The surface this binder covers runs across helices and adjoining strands and loops of an HTH hxlR-type domain-containing protein from Actinomycetes. It is rich in arginine, with a hydrophobic loop of leucine and proline alongside.

Target: MTRSRAQDPNLCGVTAAIAVIDGKWKSILLWLLESGPRRPGELRRQLPGLTEKVLTQTLREMEADGLVHREVYDVLPLRTEYSLTGFGRELSEALAPLSDWGHRRLEKLAASQPVS

Starting nanobody (VHH): EVQLVESGGGVVQPGRSLRLSCAASGFTIDDYPMHWVRQAPGKGLEWIGNIDAGGWTYYNPSLKSLVTISRDDSTNTLYLQMNSLRAEDTAIYYCARSFDDRDDDIASIDSLDYWGKGTLVTVSS

Predicted complex (target, then binder):
């Protein structure tokens, strides 16, 4: 009995990792949170086009996946902060080689196009 | 046209529970943070809590154990469940919508752009 779990496409580690950062904003939010806790207003000010609805839905998904921690300061004025979990930091570090590859890709694109 | 209509108010005895409803029209309720605010006789406005567009709820710390906010996206309706009602809970209860802003104070009432007319709750024996 038993075929290797490595042969099941649904158990591919790269596919599993991509699934938790899919969509427009999750990888960018991981990157912004690397330097420490952030309030939602800080995140939105750095990301024009990110609505409150999309931010809160995205962070809720990331919290459910164990990547971010939501801290609620339960005194008035009532505020929240988001930070990476240990597992979220592991994923962020695992993305560093991919980020390096992406930066090299962007350099190739800039070298092949006129500067506007 | 944006409209918010509260219902469910009335006279209740102390210690009882009450659920208020707020029917929204002219927008989809899960697109905005939605709030409950109350005003007791002779007092200022008191923020009760909200549910944000992502579905998280936040409450005034002084009321947190007594209230629960929920919404039903399929009926476009906001709810306030109040338990163990006391005479000091007598107030006009408003639902309100926050416009999409960047104020980090979740309890700020300055961002509330549309308000219902309110529903009176009287807690009296």
């Amino acid at each position: 009995m038993t075929r290797s779990r490595a042969q099941d496409p649904n158990l591919c580690g790269v596919t599993a990792a991509i699934a938790v950062i899919d969509g427009k904003w999750k990888s960018i939010l991981l990157w912004l949170l690397e330097s420490g806790p952030r309030r939602p207003g800080e995140l939105r000010r750095q990301l024009p086009g990110l609505t409150e609805k999309v931010l809160t839905q995205t962070l809720r998904e990331m919290e459910a996946d164990g990547l971010v921690h939501r801290e609620v300061y339960d005194v008035l004025p009532l505020r929240t902060e988001y930070s990476l979990t240990g597992f979220g930091r592991e994923l962020s570090e695992a993305l560093a080689p991919l980020s390096d590859w992406g930066h090299r890709r962007l350099e190739k694109l800039a070298a092949s196009q006129p500067v506007s | 046209e944006v409209q918010l209509v509260e219902s469910g108010g009335g006279v209740v005895q102390p210690g009882r529970s009450l659920r208020l409803s707020c029917a929204a029209s002219g927008f989809t309720i899960d697109d905005y943070p939605m709030h409950w605010v109350r005003q007791a006789p002779g007092k200022g406005l008191e923020w009760i809590g909200n549910i944000d567009a992502g579905g998280w709820t936040y409450y005034n710390p002084s009321l947190k154990s007594l209230v629960t906010i929920s919404r039903d996206d399929s009926t476009n309706t906001l709810y306030l469940q109040m338990n163990s009602l006391r005479a000091e809970d007598t107030a006009i209860y408003y639902c309100a919508r926050s416009f999409d802003d960047r104020d980090d104070d979740i309890a700020s009432i300055d961002s509330l752009d549309y308000w219902g007319k309110g529903t009176l709750v009287t807690v009296s024996s």

All structures and binding effects here are computed, not measured. Numbering is sequential along each chain rather than by an antibody scheme, and residues are the binder's unless marked as the target's. Each step makes two replacements in the template, meaning the best design so far, so neither can take sole credit or blame.

Step 1 makes P33H and Y58A. P33 in CDR1 rests against target E52, while Y58 in CDR2 hydrogen-bonds to target R70 and lies against target V72 and T80. Predicted binding afterward is far weaker, so the template stays. No reliable complex emerges, but alanine cannot supply tyrosine's ring or hydroxyl, a likely cost.

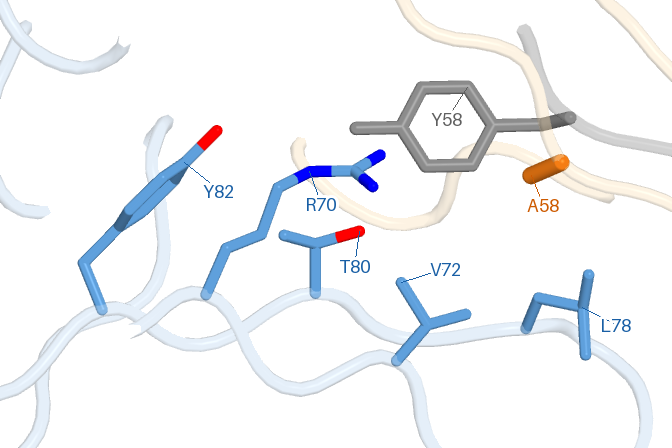
Y58A beside target R70, V72 and T80, with the old side chain gray, the new one orange and target residues blue. Here and below, any dashes link polar atoms that lie close in one sampled model; the text counts only contacts that most of the models share.

Step 2 pairs W56T with R102D. W56 in CDR2 covers target L59, R60, R70 and Y82. R102 in CDR3 lies against target R44 and R45, hydrogen-bonding to the former's backbone. The model estimates that the pair greatly diminishes binding. The binder's placement is uncertain, though threonine is probably too small to cover tryptophan's patch.

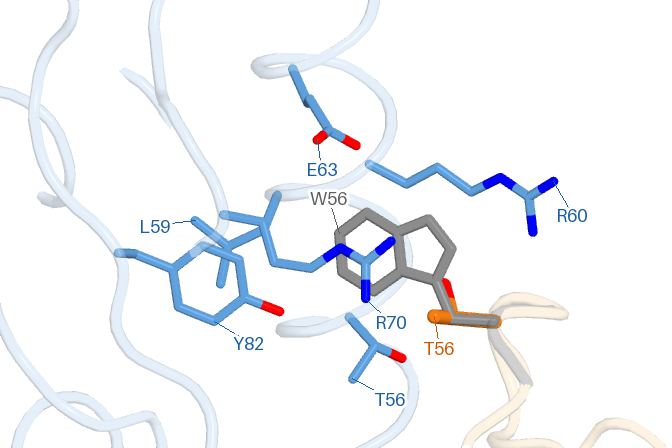
W56T laid onto the template's pose, near target L59, R60, R70 and Y82.

Step 3 combines F99P with R102D. F99 in CDR3 has no steady target contact, and R102 holds its positive charge near target R44. The pair is predicted to make the nanobody bind far better, and this becomes the template. D102 forms a salt bridge with target R45, and framework W47 gains contact with target L76. Turning repulsion into attraction plausibly helps, though proline may also shape the loop.

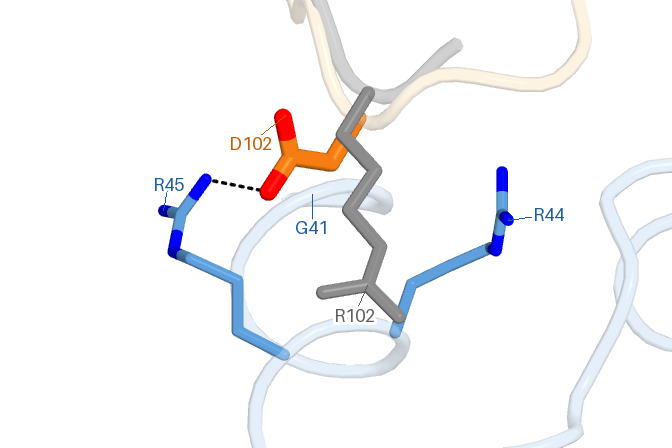
R102D with target G41, R44 and R45.

Step 4 tries A53Y and D102Q. A53 in CDR2 touches target K53, and D102 pairs with target R45. In this model, the binder appears far worse at binding. Y53 spreads over target E52, K53 and T56, but D30 loses its salt bridge to that lysine, and Q102 only grazes the target. The lost charge pairs likely outweigh the added packing.

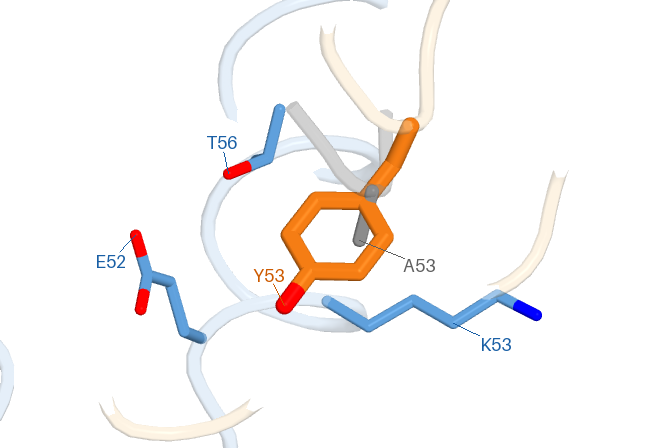
A53Y with target E52, K53 and T56.

Step 5 makes P33S and S108D. P33 leans on target E52, while S108 in CDR3 has no lasting contact. The prediction: a better binder, and the new template. S33 only brushes target E52, and D108 finds no steady partner. Amid other contact gains and losses, D105 forms a salt bridge with target R79 and I106 a backbone hydrogen bond with target P77, so the benefit may be indirect.

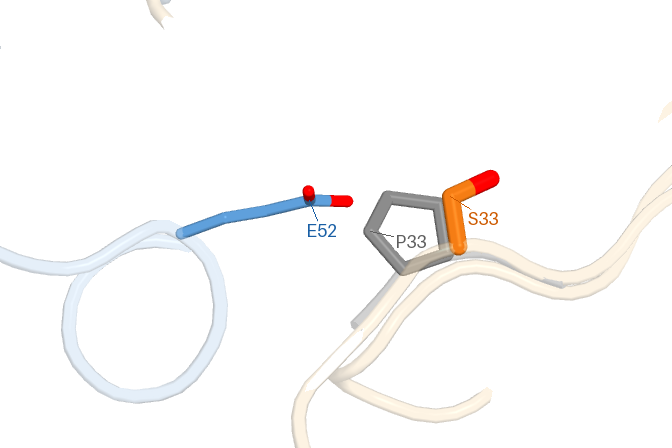
P33S beside target E52.

Step 6 pairs W56T with A107G. W56 lies on target R60, R70 and Y82, and A107 in CDR3 meets target P77 through packing and a backbone hydrogen bond. Computed binding after these replacements is far weaker. Both new residues hardly reach the target, and G55 loses its backbone bond to target R60. Smaller side chains and a more flexible loop probably loosen the fit.

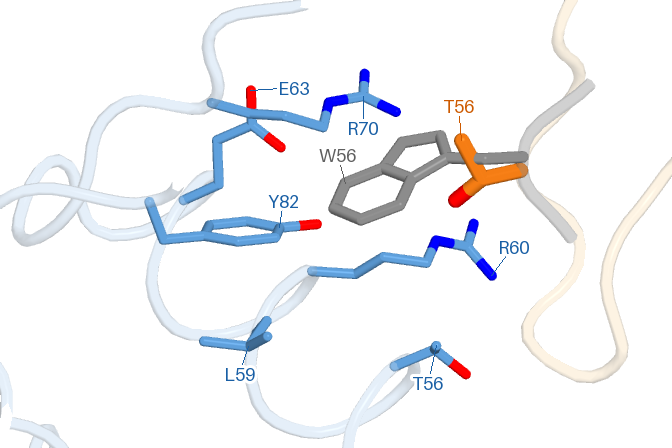
W56T with target R60, R70 and Y82.

Step 7 tries I106P and A107S. Both old residues bond backbone to backbone with target P77, and I106 also does so with target L78. The model estimates a large loss of binding. P106 still touches target L78, but those bonds vanish, as does the bridge from D105 to target R79. Proline lacks an amide hydrogen, which likely helps undo the pairing.

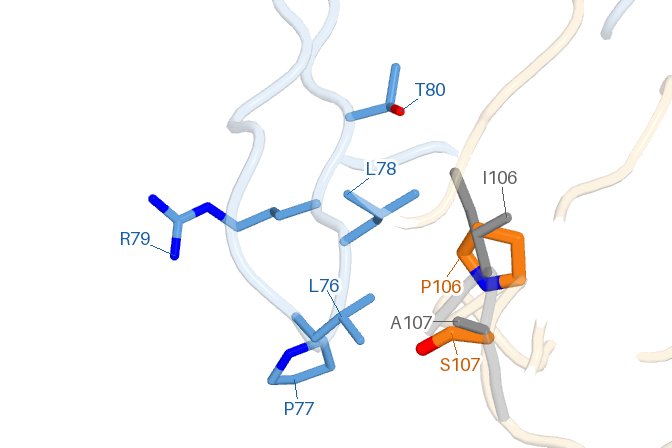
I106P and A107S along target L76 to T80.

Step 8 makes D105W and I106K. D105 touches target P77 and pairs with target R79, while I106 sits on target L78. Together they are expected to make the nanobody bind far worse. W105 lies against the same partners without the salt bridge, and K106 keeps its backbone bond to target L78, but the bonds to target P77 go. A more positive loop probably suits this basic surface poorly.

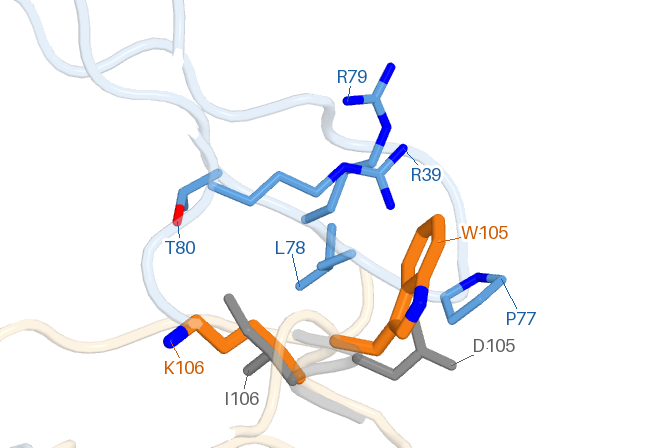
D105W and I106K with target P77, L78 and R79.

Step 9 combines S33H and D105Q. S33 skims target E52, and D105 bridges to target R79. In this model, the pair appears to leave the binder much worse off. There is no dependable pose to interpret, though glutamine lacks the charge that the bridge needs.

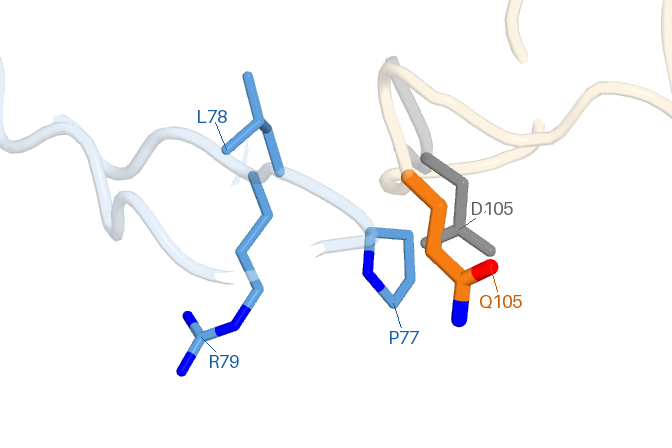
D105Q with target P77, L78 and R79.

Step 10 tries D52N and A53Y in CDR2. D52 touches target T56, and A53 fits against target E52 and K53. The modelled result: a far worse binder. Its placement is unresolved, but both variants carrying Y53 fare badly, hinting that a ring is too bulky here.

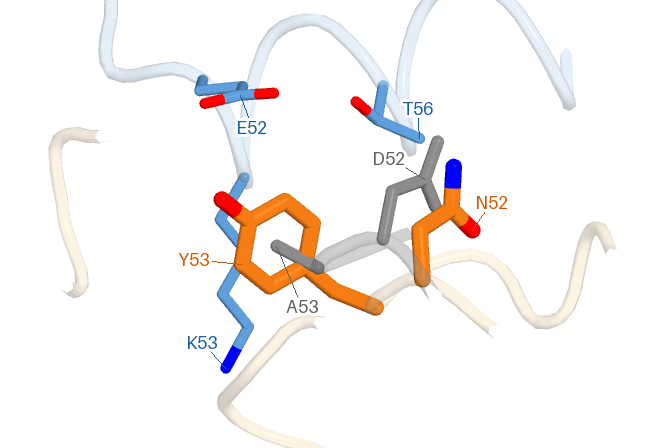
D52N and A53Y near target E52, K53 and T56.

Step 11 makes A53K and D105Q. A53 adjoins target E52 and K53, and D105 pairs with target R79. Predicted binding is far weaker. Without a trustworthy structure, repulsion between lysines and a lost salt bridge are only plausible explanations.

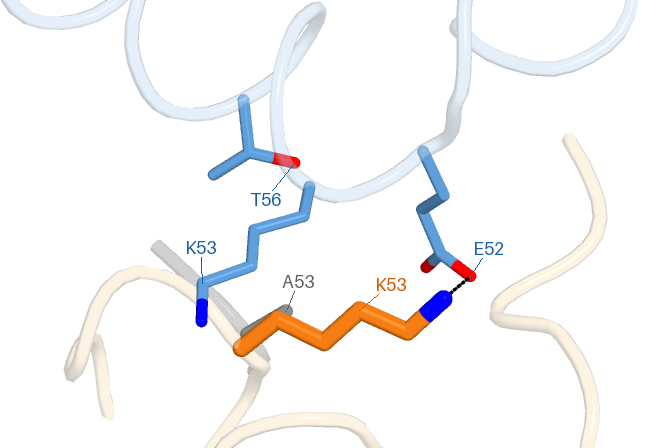
A53K near target E52, K53 and T56.

Step 12 pairs W56Y with D105I. W56 covers target R60, R70 and Y82, while D105 meets target P77 and R79. The model estimates sharply diminished binding. Y56 keeps the arginines and hydrogen-bonds to target E63 but loses target Y82, and I105 retains only target P77. The new bond apparently cannot offset a smaller ring and a missing charge.

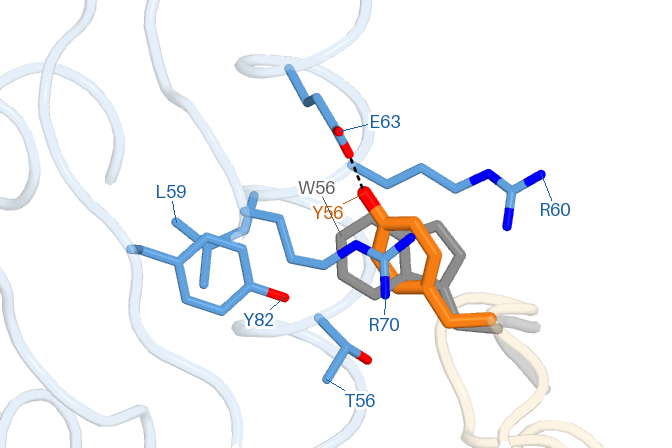
W56Y with target R60, E63, R70 and Y82.

Step 13 tries G55N and D104R. The G55 backbone bonds to target R60, while D104 rests on target R39 and bonds to the backbone of target G41. The pair is predicted to make the nanobody bind far worse. No clear pose results, but another arginine beside target R39 would likely be repelled.

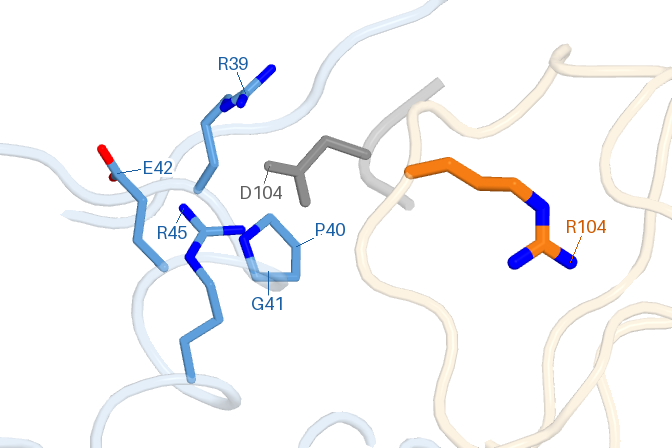
D104R near target R39, G41 and R45.

Step 14 makes Y59I and D105L. Y59 in CDR2 grazes target D74 and L78, and D105 bridges to target R79. In this model, the binder appears far poorer at binding. I59 stays peripheral, and L105 touches target P77 and R79 without a salt bridge. I106 and A107 lose their backbone bonds to target P77, suggesting that aspartate helps seat this stretch.

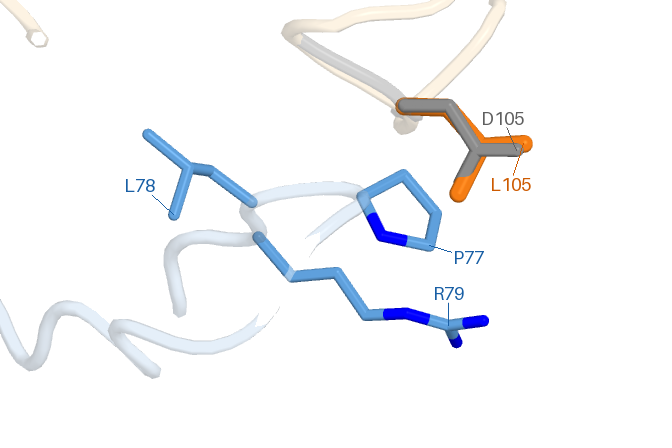
D105L with target P77, L78 and R79.

Step 15 combines D30S and S33M in CDR1. D30 forms a salt bridge with target K53, and S33 lightly touches target E52. The prediction: a far worse binder. The new contacts are uncertain, but lost charge and added bulk could both contribute.

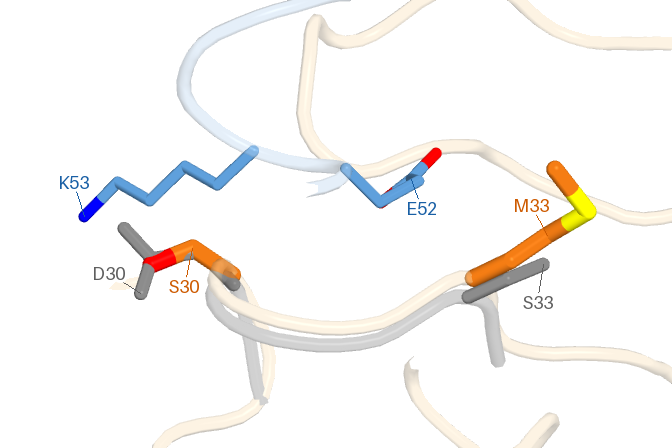
D30S and S33M with target E52 and K53.

Step 16 tries D52H and D105F. D52 lies against target T56, and D105 against target P77 and R79. Computed binding is far weaker. The model settles on no convincing complex, though removing two acids probably reduces attraction to this surface.

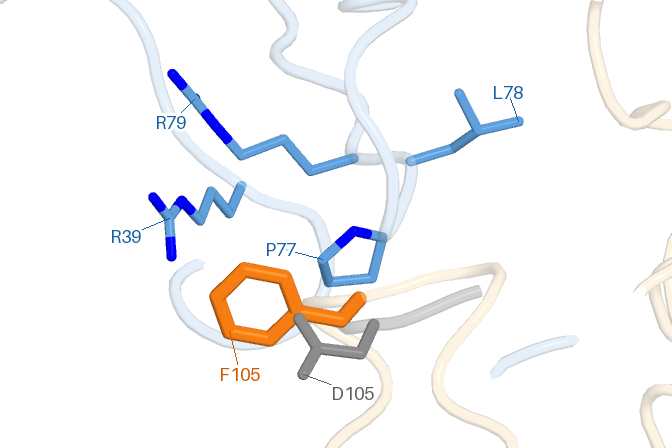
D105F near target R39, P77 and R79.

Step 17 pairs D30Y with A107V. D30 bridges to target K53, and A107 nestles against target P77. The model estimates that binding falls steeply. With no reliable pose, a lost bridge and crowding by branched valine remain guesses.

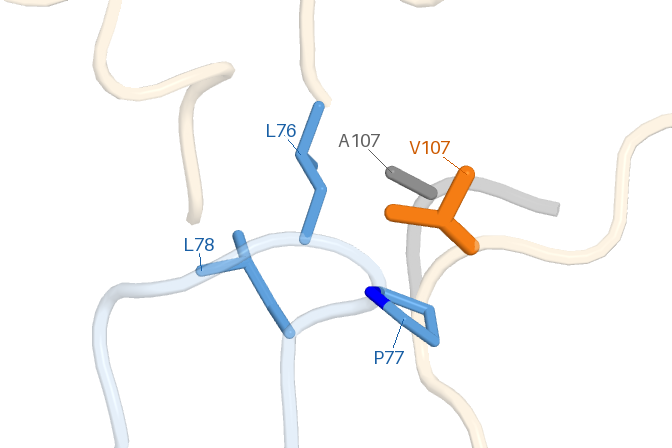
A107V with target L76, P77 and L78.

Step 18 makes D52L and S98R. D52 touches target T56, while S98 in CDR3 has no steady partner. The pair is predicted to make the nanobody bind better, and this becomes the template. L52 only skims target E52 and T56, and R98 makes no lasting contact. W56 gains packing on target T56 and D102 a backbone bond to target R45, while G54 and G55 lose backbone bonds. These contacts do not clearly explain the gain.

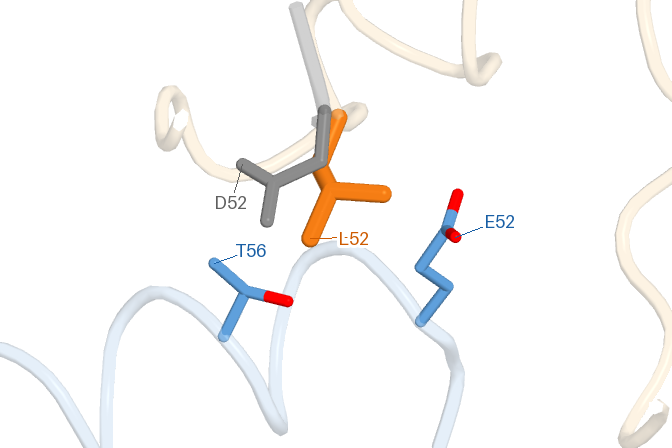
D52L beside target E52 and T56.

The best design overall carries P33S, D52L, S98R, F99P, R102D and S108D. Its interface is confidently modelled, and its predicted binding is far better than the start's.

Final sequence: EVQLVESGGGVVQPGRSLRLSCAASGFTIDDYSMHWVRQAPGKGLEWIGNILAGGWTYYNPSLKSLVTISRDDSTNTLYLQMNSLRAEDTAIYYCARRPDDDDDDIADIDSLDYWGKGTLVTVSS

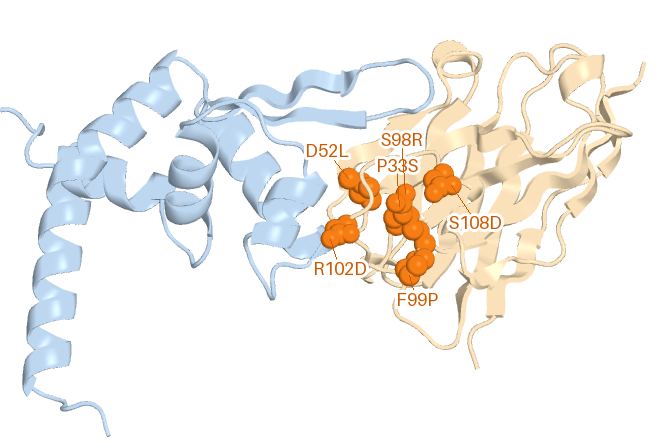
The whole final complex, with the target pale blue, the binder pale orange and side chains that differ from the start as orange spheres.

The predictions favor acids facing this target's basic residues: D30 and D31 at target K53, D100 at target R44, D102 at target R45, and D104 beside target R39. They also favor D105, since every variant replacing it fares far worse, although its salt bridge is absent from the final model. Charge is no blanket rule, as the pair D52L and S98R shows away from the main contacts.

For packing, the predictions favor large aromatics at W56 and Y58, over the patch around target R70. Framework W47 and P61 meet the target's hydrophobic loop, K64 pairs with target D74, and I106 supplies a hydrophobic side chain and a backbone able to bond with target L78. With the caution that every replacement is tested alongside another, they argue against bulk at binder positions 33 and 53, replacing A107, proline at 106, shrinking the aromatics, and positive charge pointed at the target's arginines and lysine.